# Side-chain swaps in a minibinder against methylthioribulose-1-phosphate dehydratase

The target was methylthioribulose-1-phosphate dehydratase from Gammaproteobacteria.

Target sequence: MLHVHTVNATVLSRIVKTPELYISGFEMQKSLSGQTTHLDTVCVPVFDNDQDIDALASRIAHYAQEHSLNYGFLLRGHGLTCWGRSVEEARRHLEGLEFLFECEMRLRQLERL

Starting binder sequence: RYDNIQVVEAEGDPRDSLAPLLYLAIPDVRSVDVDDGENPILHLRDGRERVLPMEAERTADGDVLLRHRGREFLVTRVSDNHFRVRRVR

Predicted structure:
Amino acid sequence: MLHVHTVNATVLSRIVKTPELYISGFEMQKSLSGQTTHLDTVCVPVFDNDQDIDALASRIAHYAQEHSLNYGFLLRGHGLTCWGRSVEEARRHLEGLEFLFECEMRLRQLERL
Amino acid sequence: RYDNIQVVEAEGDPRDSLAPLLYLAIPDVRSVDVDDGENPILHLRDGRERVLPMEAERTADGDVLLRHRGREFLVTRVSDNHFRVRRVR
Repeated sequence: MLHVHTVNATVLSRIVKTPELYISGFEMQKSLSGQTTHLDTVCVPVFDNDQDIDALASRIAHYAQEHSLNYGFLLRGHGLTCWGRSVEEARRHLEGLEFLFECEMRLRQLERL
Repeated sequence: RYDNIQVVEAEGDPRDSLAPLLYLAIPDVRSVDVDDGENPILHLRDGRERVLPMEAERTADGDVLLRHRGREFLVTRVSDNHFRVRRVR
């Protein structure tokens, strides 16, 4: 489990209005385990930030019963928590997600023009 | 490349240990301070302190044994930004 406070993850966690962030259309998403083409969908759930970590743990565990939690999650206004089956896989997922978050941020900025 | 990466490694079933793992990861814990007979104090990277709402004791090897919901977890500090958590009971 890796936890980071990056600008792109923090900002995206505030602007996403849905319970889940979906990213598709980027070749680099293939760096994530289980992503085989740019047409696959990367799903990252977004939870509200909470200082009560026992309550947060319960919500994440409940989500994971009904949905896949393949790469990690965002906390609104806080950052990214991600994982893998090893520290090396978790670092690869971190790097892949951070690249995708930057791409998504820049795409959204350009589309507003 | 990435500044301020917090690493928490888990052994065993992560579903039963999720709260201890998140308590070490989410606040960016730098160290765990255990005084006799008290709940541990988390020293955060930003200089703040936070009570860890779990019973704990320091082992002879300098690790921390946590109790959470009838389970015990051995917490090893590998480095300033890296903890290892193993369920021991």

All structures and binding outcomes here were computed, and none was measured by experiment.

## L18->P and Y23->M

Carrying L18->P and Y23->M, the binder was predicted to bind far worse than the starting design. In its first helix, L18 had rested against target A57, I60 and A61, and Y23 against target I53 and D54. The variant found no reliable binding position. Proline may have distorted the helix, but its effect could not be separated from losing the tyrosine.

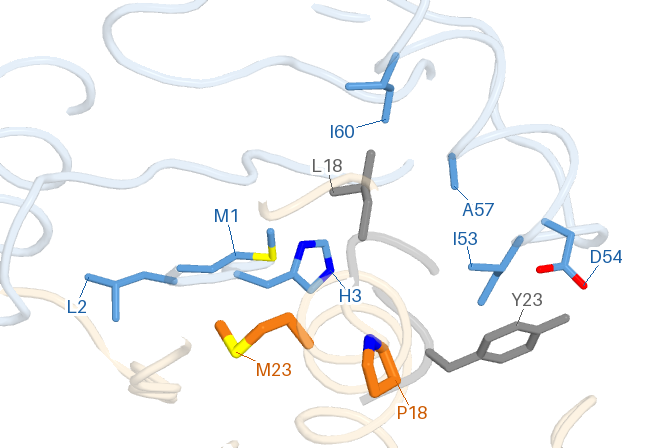
L18->P and Y23->M laid onto the earlier pose near target I53, D54, A57 and I60, with old side chains gray, new ones orange and target residues blue. Dashes in these pictures mark polar contacts in a single prediction; the description keeps to bonds found in a majority of the models.

## L22->D

The predicted outcome of L22->D was a large loss of affinity. This helix leucine had packed against target M1 and A57, and with aspartate no convincing complex formed. Burying a charge among those nonpolar side chains was probably too costly.

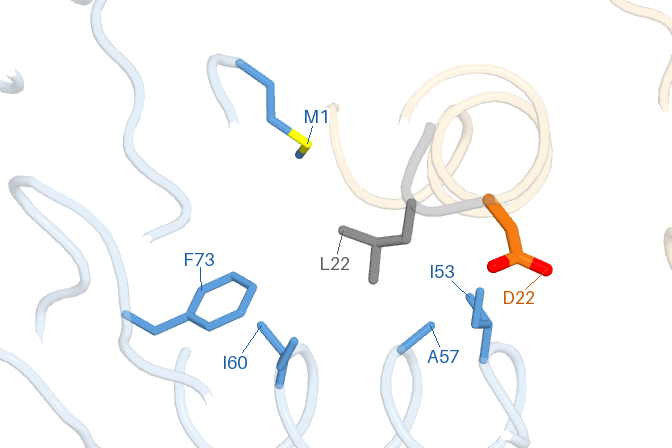
L22->D laid onto the earlier pose, near target M1, A57 and F73.

## N4->D and A19->R

For the variant with N4->D and A19->R, predicted affinity rose. Binder A19 had only grazed the target helix, whereas arginine formed a salt bridge with target D54, packed against A57 and hydrogen-bonded to S58. Binder H68 lost its hydrogen bond to D54, and loop position 4 remained peripheral. Arginine's reach and charge seemed the likelier cause, although neither swap was tested alone. Both were carried forward.

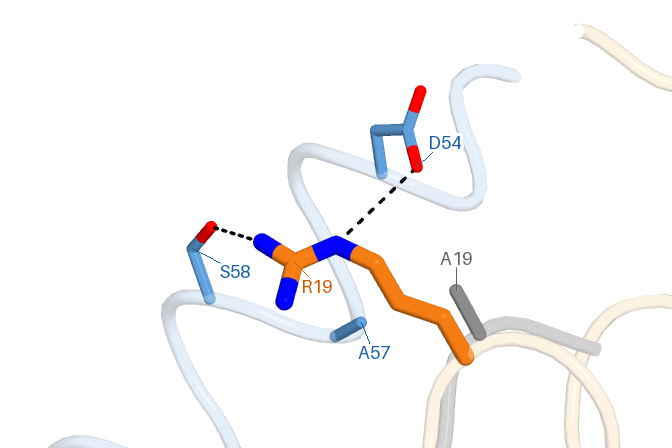
A19->R beside target D54, A57 and S58.

## Q6->S

With Q6->S, the binder was predicted to bind worse than the best design so far. Both residues, in the binder's first strand, made a backbone-to-backbone hydrogen bond with target H3. Binder I26 lost its packing against H3, but the contacts at position 6 itself did not explain the decline.

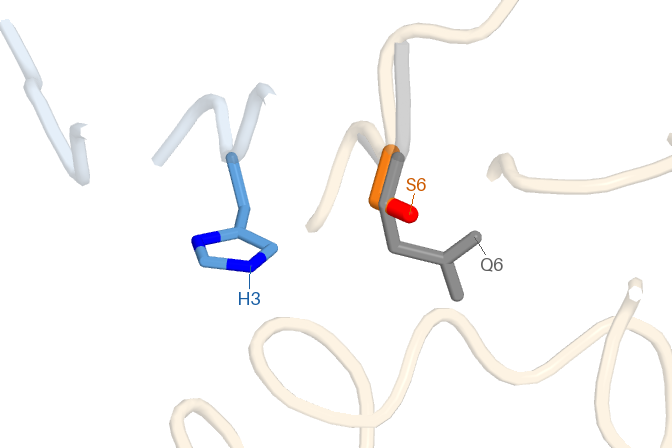
Q6->S beside target H3.

## V7->I and I26->R

The computed result of V7->I with I26->R was a large loss of affinity. Binder V7 had touched target L2, while helix residue I26 had packed against target H3 and L75 and made a backbone hydrogen bond to H3. No dependable pose remained. Arginine may have suited that partly nonpolar site poorly, though extra bulk in the strand could also have mattered.

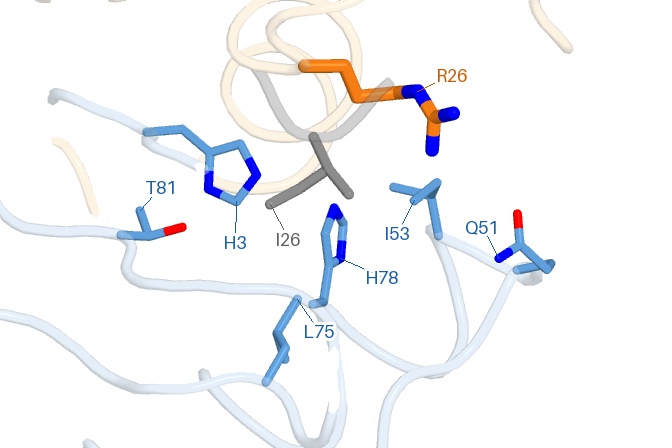
I26->R among target H3, I53, L75 and H78.

## Q6->I and I26->A

For the variant with Q6->I and I26->A, predicted affinity fell sharply. Both original residues had contacted target H3, and the new binder could not be placed with confidence. Alanine was plausibly too short to reach target L75, but the strand swap may have shared the blame.

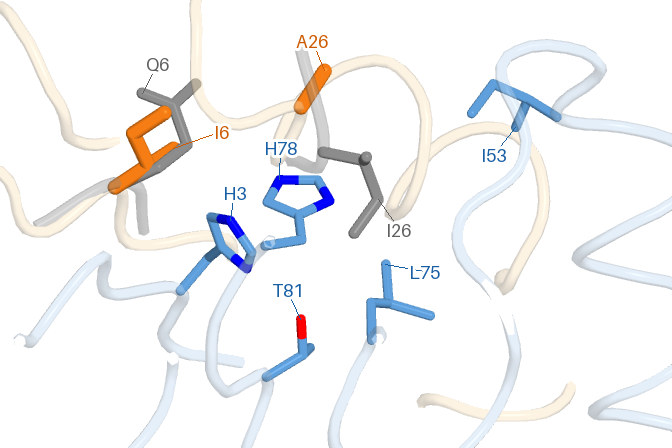
Q6->I and I26->A near target H3, I53 and L75.

## Y2->N and Q6->L

Carrying Y2->N and Q6->L, the binder was expected to bind worse than the best design so far. Its loop residue Y2 had lain against target T6, L94 and E98, while asparagine held no lasting contact. Binder L6 kept the backbone bond to target H3, but I26 lost its hold there. Removing the broad aromatic ring probably contributed, and new contacts with target W83 did not compensate.

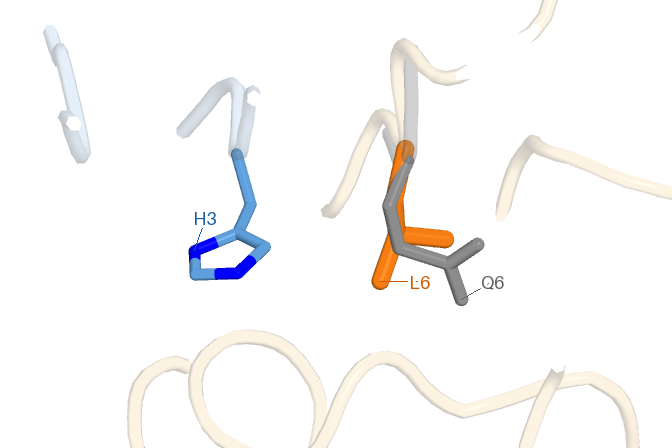
Q6->L beside target H3.

## Y2->E and I26->R

The prediction for Y2->E with I26->R was a large loss of affinity, with no credible bound arrangement. Glutamate put a negative charge where the binder's tyrosine had met target E98, inviting repulsion. Arginine again replaced the isoleucine next to target L75, so either swap could have been responsible.

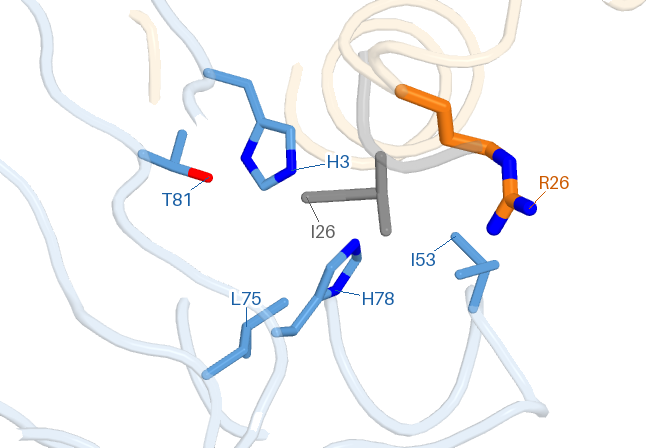
I26->R near target H3, L75, H78 and T81.

## P27->L and V78->R

For the variant with P27->L and V78->R, modelled affinity rose. Binder L27 packed against target I53, as proline had, while strand position 78 made no persistent target contact before or after. Binder I26 lost its contacts with target H3. Leucine may have suited the helix or covered I53 better, but the contacts did not establish which swap helped. Both were kept.

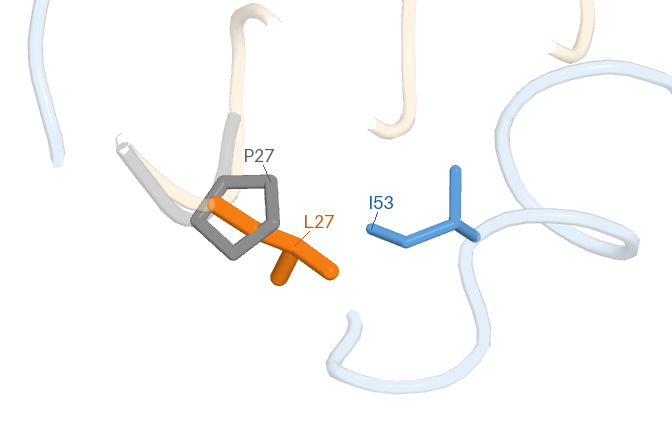
P27->L beside target I53.

## R19->H and L21->F

With R19->H and L21->F in its helix, the binder was predicted to bind worse than the best design so far. Histidine touched target D54 and A57 but lacked arginine's salt bridge to D54 and hydrogen bond to S58. Phenylalanine met target M1, as leucine had. The shorter, mostly neutral histidine was the likelier cause, though it was not tested alone.

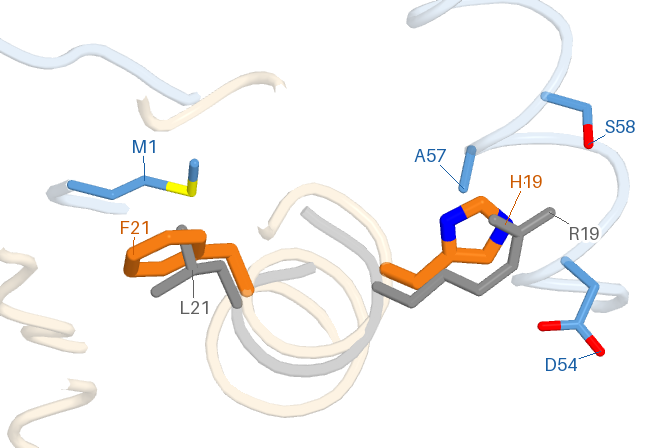
R19->H and L21->F with target M1, D54, A57 and S58.

## I5->V and Q6->F

The predicted outcome of I5->V with Q6->F was a loss of affinity. Valine in the binder's loop still touched target L2, V4 and L94, and phenylalanine preserved the backbone bond to target H3. However, binder L22 and A25 lost contact with target M1, suggesting that changes along this segment could unsettle the helix's fit.

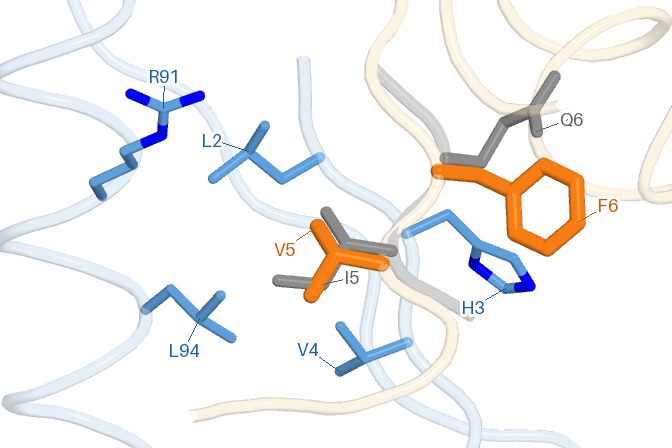
I5->V and Q6->F near target L2, H3, V4 and L94.

## L21->K

For the L21->K variant, predicted affinity rose above that of the best design so far. Lysine maintained this helix position's packing against target M1, and binder P14 gained contact with target W83. Its hydrocarbon stem may have stood in for leucine while its charged tip faced water. The swap was carried forward.

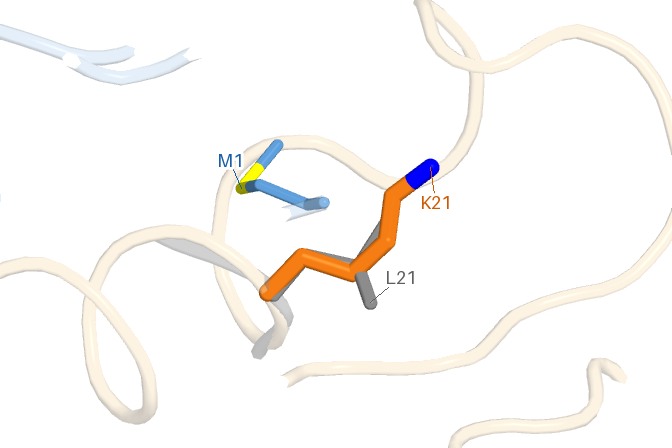
L21->K beside target M1.

## L22->P and I26->S

Carrying L22->P and I26->S, the binder was predicted to bind far worse, and no trustworthy pose emerged. Binder L22 had contacted target M1, A57 and F73, and I26 had contacted target F73 and L75. A helix-breaking proline and a small polar serine probably dismantled this hydrophobic cluster.

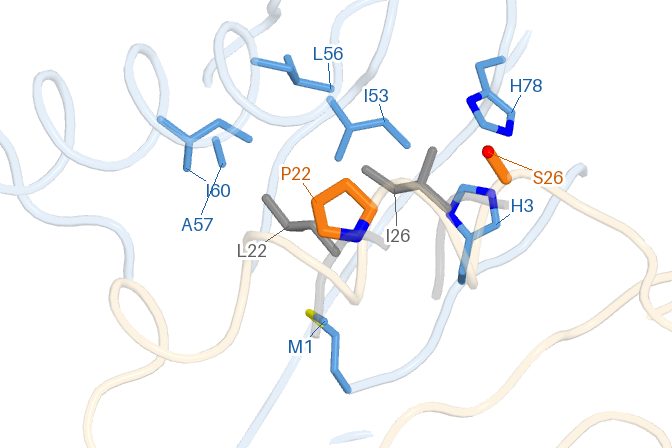
L22->P and I26->S among target M1, H3, I53 and A57.

## R15->E and Y23->A

The computed result of R15->E with Y23->A was a large loss of affinity. Binder loop residue R15 had leaned on target L69, whereas glutamate found no stable partner. Binder Y23 had covered target I53 and D54 and hydrogen-bonded to D54, but alanine scarcely reached I53. Both losses could have contributed.

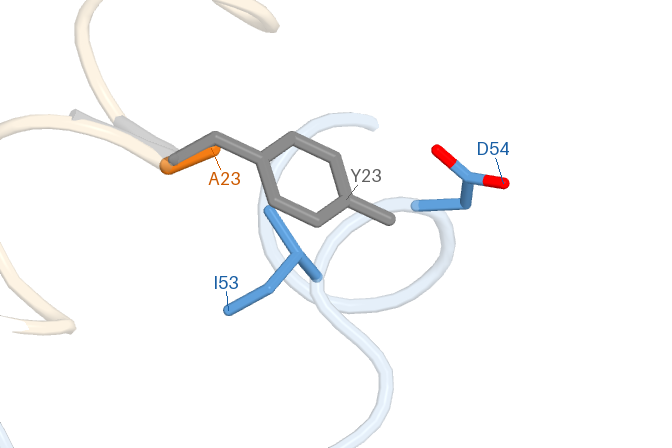
Y23->A beside target I53 and D54.

## Y23->R

For the Y23->R variant, predicted affinity fell. Arginine made a salt bridge with target D54 but gave up tyrosine's packing against target I53, and binder R19 lost its own bridge to D54. The two arginines apparently competed for one carboxylate, so the new bridge merely replaced an existing one.

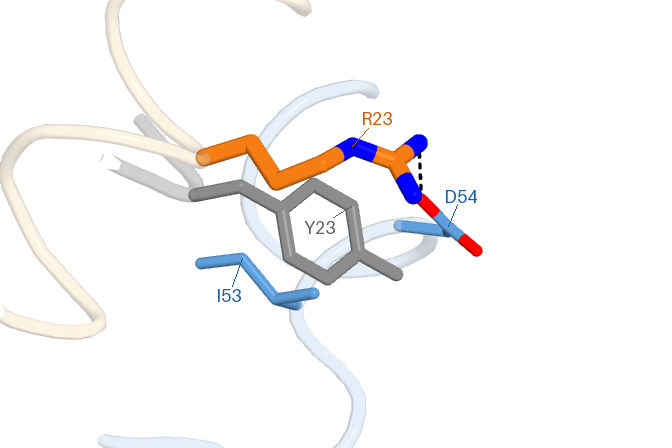
Y23->R beside target I53 and D54.

## D28->Y

With D28->Y, the binder was expected to bind worse than the best design so far. The loop aspartate had only brushed target H3 and H5, while tyrosine packed against both and hydrogen-bonded to their backbone. Binder I26, however, lost contact with target F73. The added contacts may have come at the expense of the helix's fit.

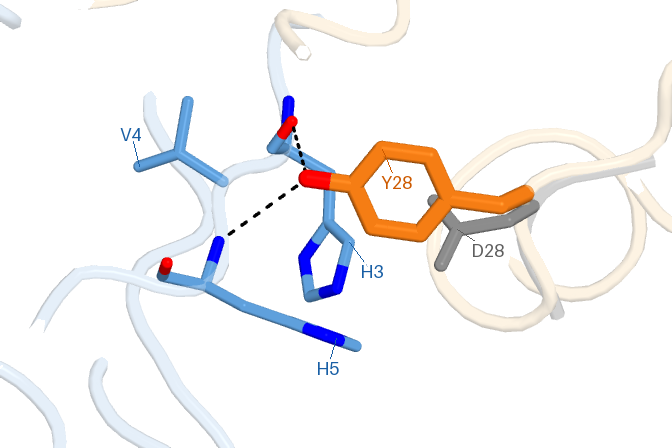
D28->Y near target H3, V4 and H5.

## E9->K and L18->P

The prediction for E9->K with L18->P was a large loss of affinity, without a well-defined complex. Binder strand residue E9 had packed against target V87, while L18 by now only skimmed target M1, I60 and A61. Proline could have damaged the helix even at a lightly engaged position, although the charge reversal was another possible cause.

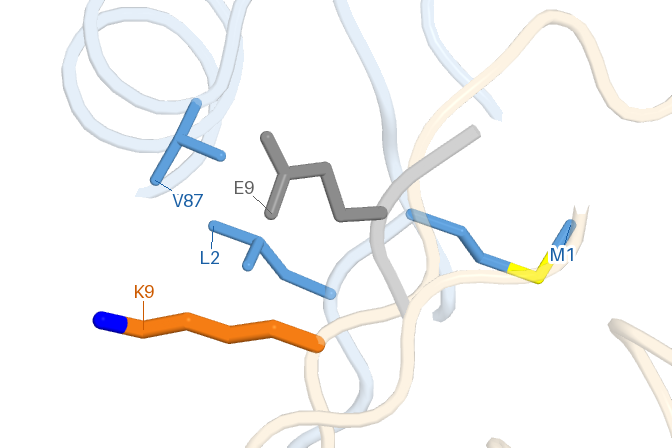
E9->K laid onto the earlier pose, near target M1, L2 and V87.

## L27->D

For the L27->D variant, modelled affinity fell steeply. The binder's leucine had packed against target I53, and aspartate kept no consistent target contact. A short, charged side chain was probably a poor partner for this nonpolar surface, which both proline and leucine had reached.

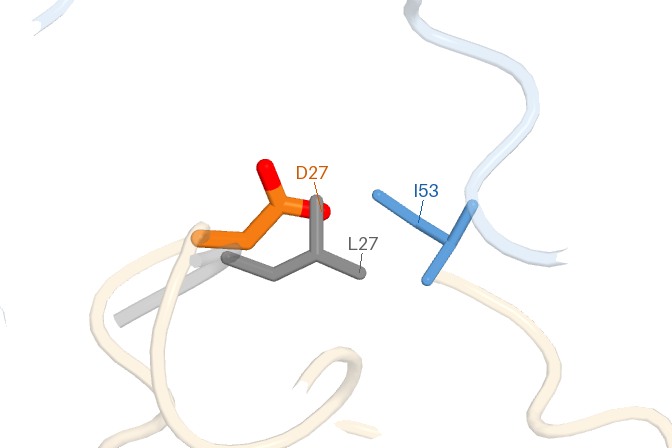
L27->D beside target I53.

## Q6->L and E9->R

Carrying Q6->L and E9->R, the binder was predicted to bind far worse than the best design so far. Position 6 lost its backbone bond to target H3, position 9 left target V87, and binder Y2 lost target T6 and E98. Leucine at position 6 had preserved that bond earlier, so arginine, or the combination, may have loosened the strand.

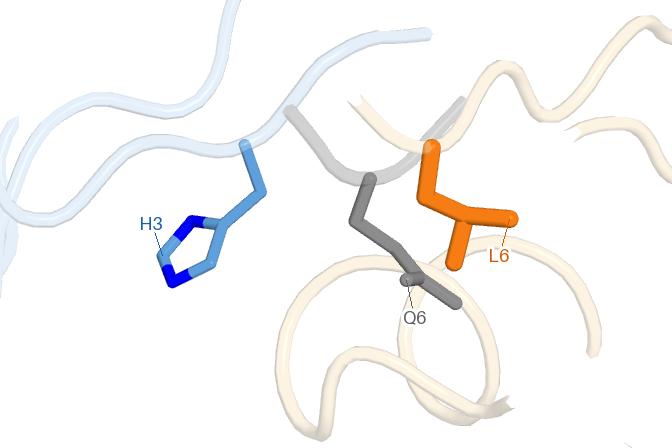
Q6->L next to target H3.

## The design with N4->D, A19->R, L21->K, P27->L and V78->R

The best design overall was the L21->K variant, which also carried N4->D, A19->R, P27->L and V78->R. It was predicted to bind far better than the starting design, with a confidently modelled interface.

Final binder sequence: RYDDIQVVEAEGDPRDSLRPKLYLAILDVRSVDVDDGENPILHLRDGRERVLPMEAERTADGDVLLRHRGREFLVTRRSDNHFRVRRVR

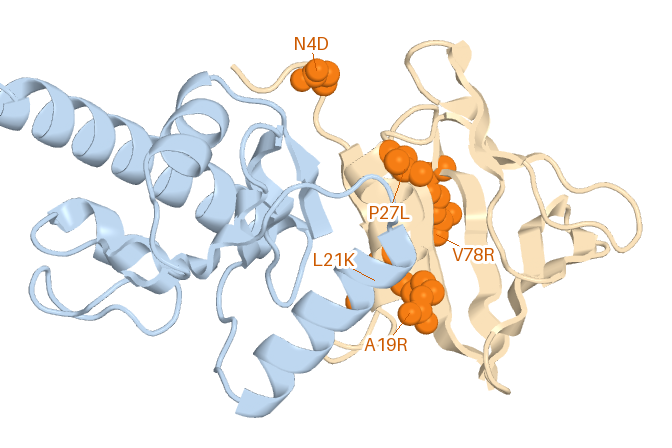
The whole final complex, with the target pale blue, the binder pale orange and side chains that differ from the start as orange spheres.

## What the predictions favored for this target

The predictions favored a binder strand paired with target H3 and M1 through the backbones of Q6 and V8. Around it, an aromatic Y2 and aliphatic I5 and V7 covered target L2, V4, L94 and E98, while E9 met target V87. Every variant that replaced Q6 fared worse, even when the backbone bond survived.

On the binder helix, they favored nonpolar side chains at 22, 25, 26 and 27 against target M1, I53, A57, F73 and L75. Arginine at 19 suited target D54 and S58, tyrosine at 23 combined packing with a hydrogen bond to D54, and lysine at 21 was preferred to leucine beside target M1.

The changes to avoid were aspartate at binder positions 22 or 27, a second arginine at 23 and tyrosine at 28, despite its added contacts. Proline at 18 or 22, small or charged residues at 26, positive charge at 9 and removal of Y2 were also disfavored, though only on the evidence of paired swaps.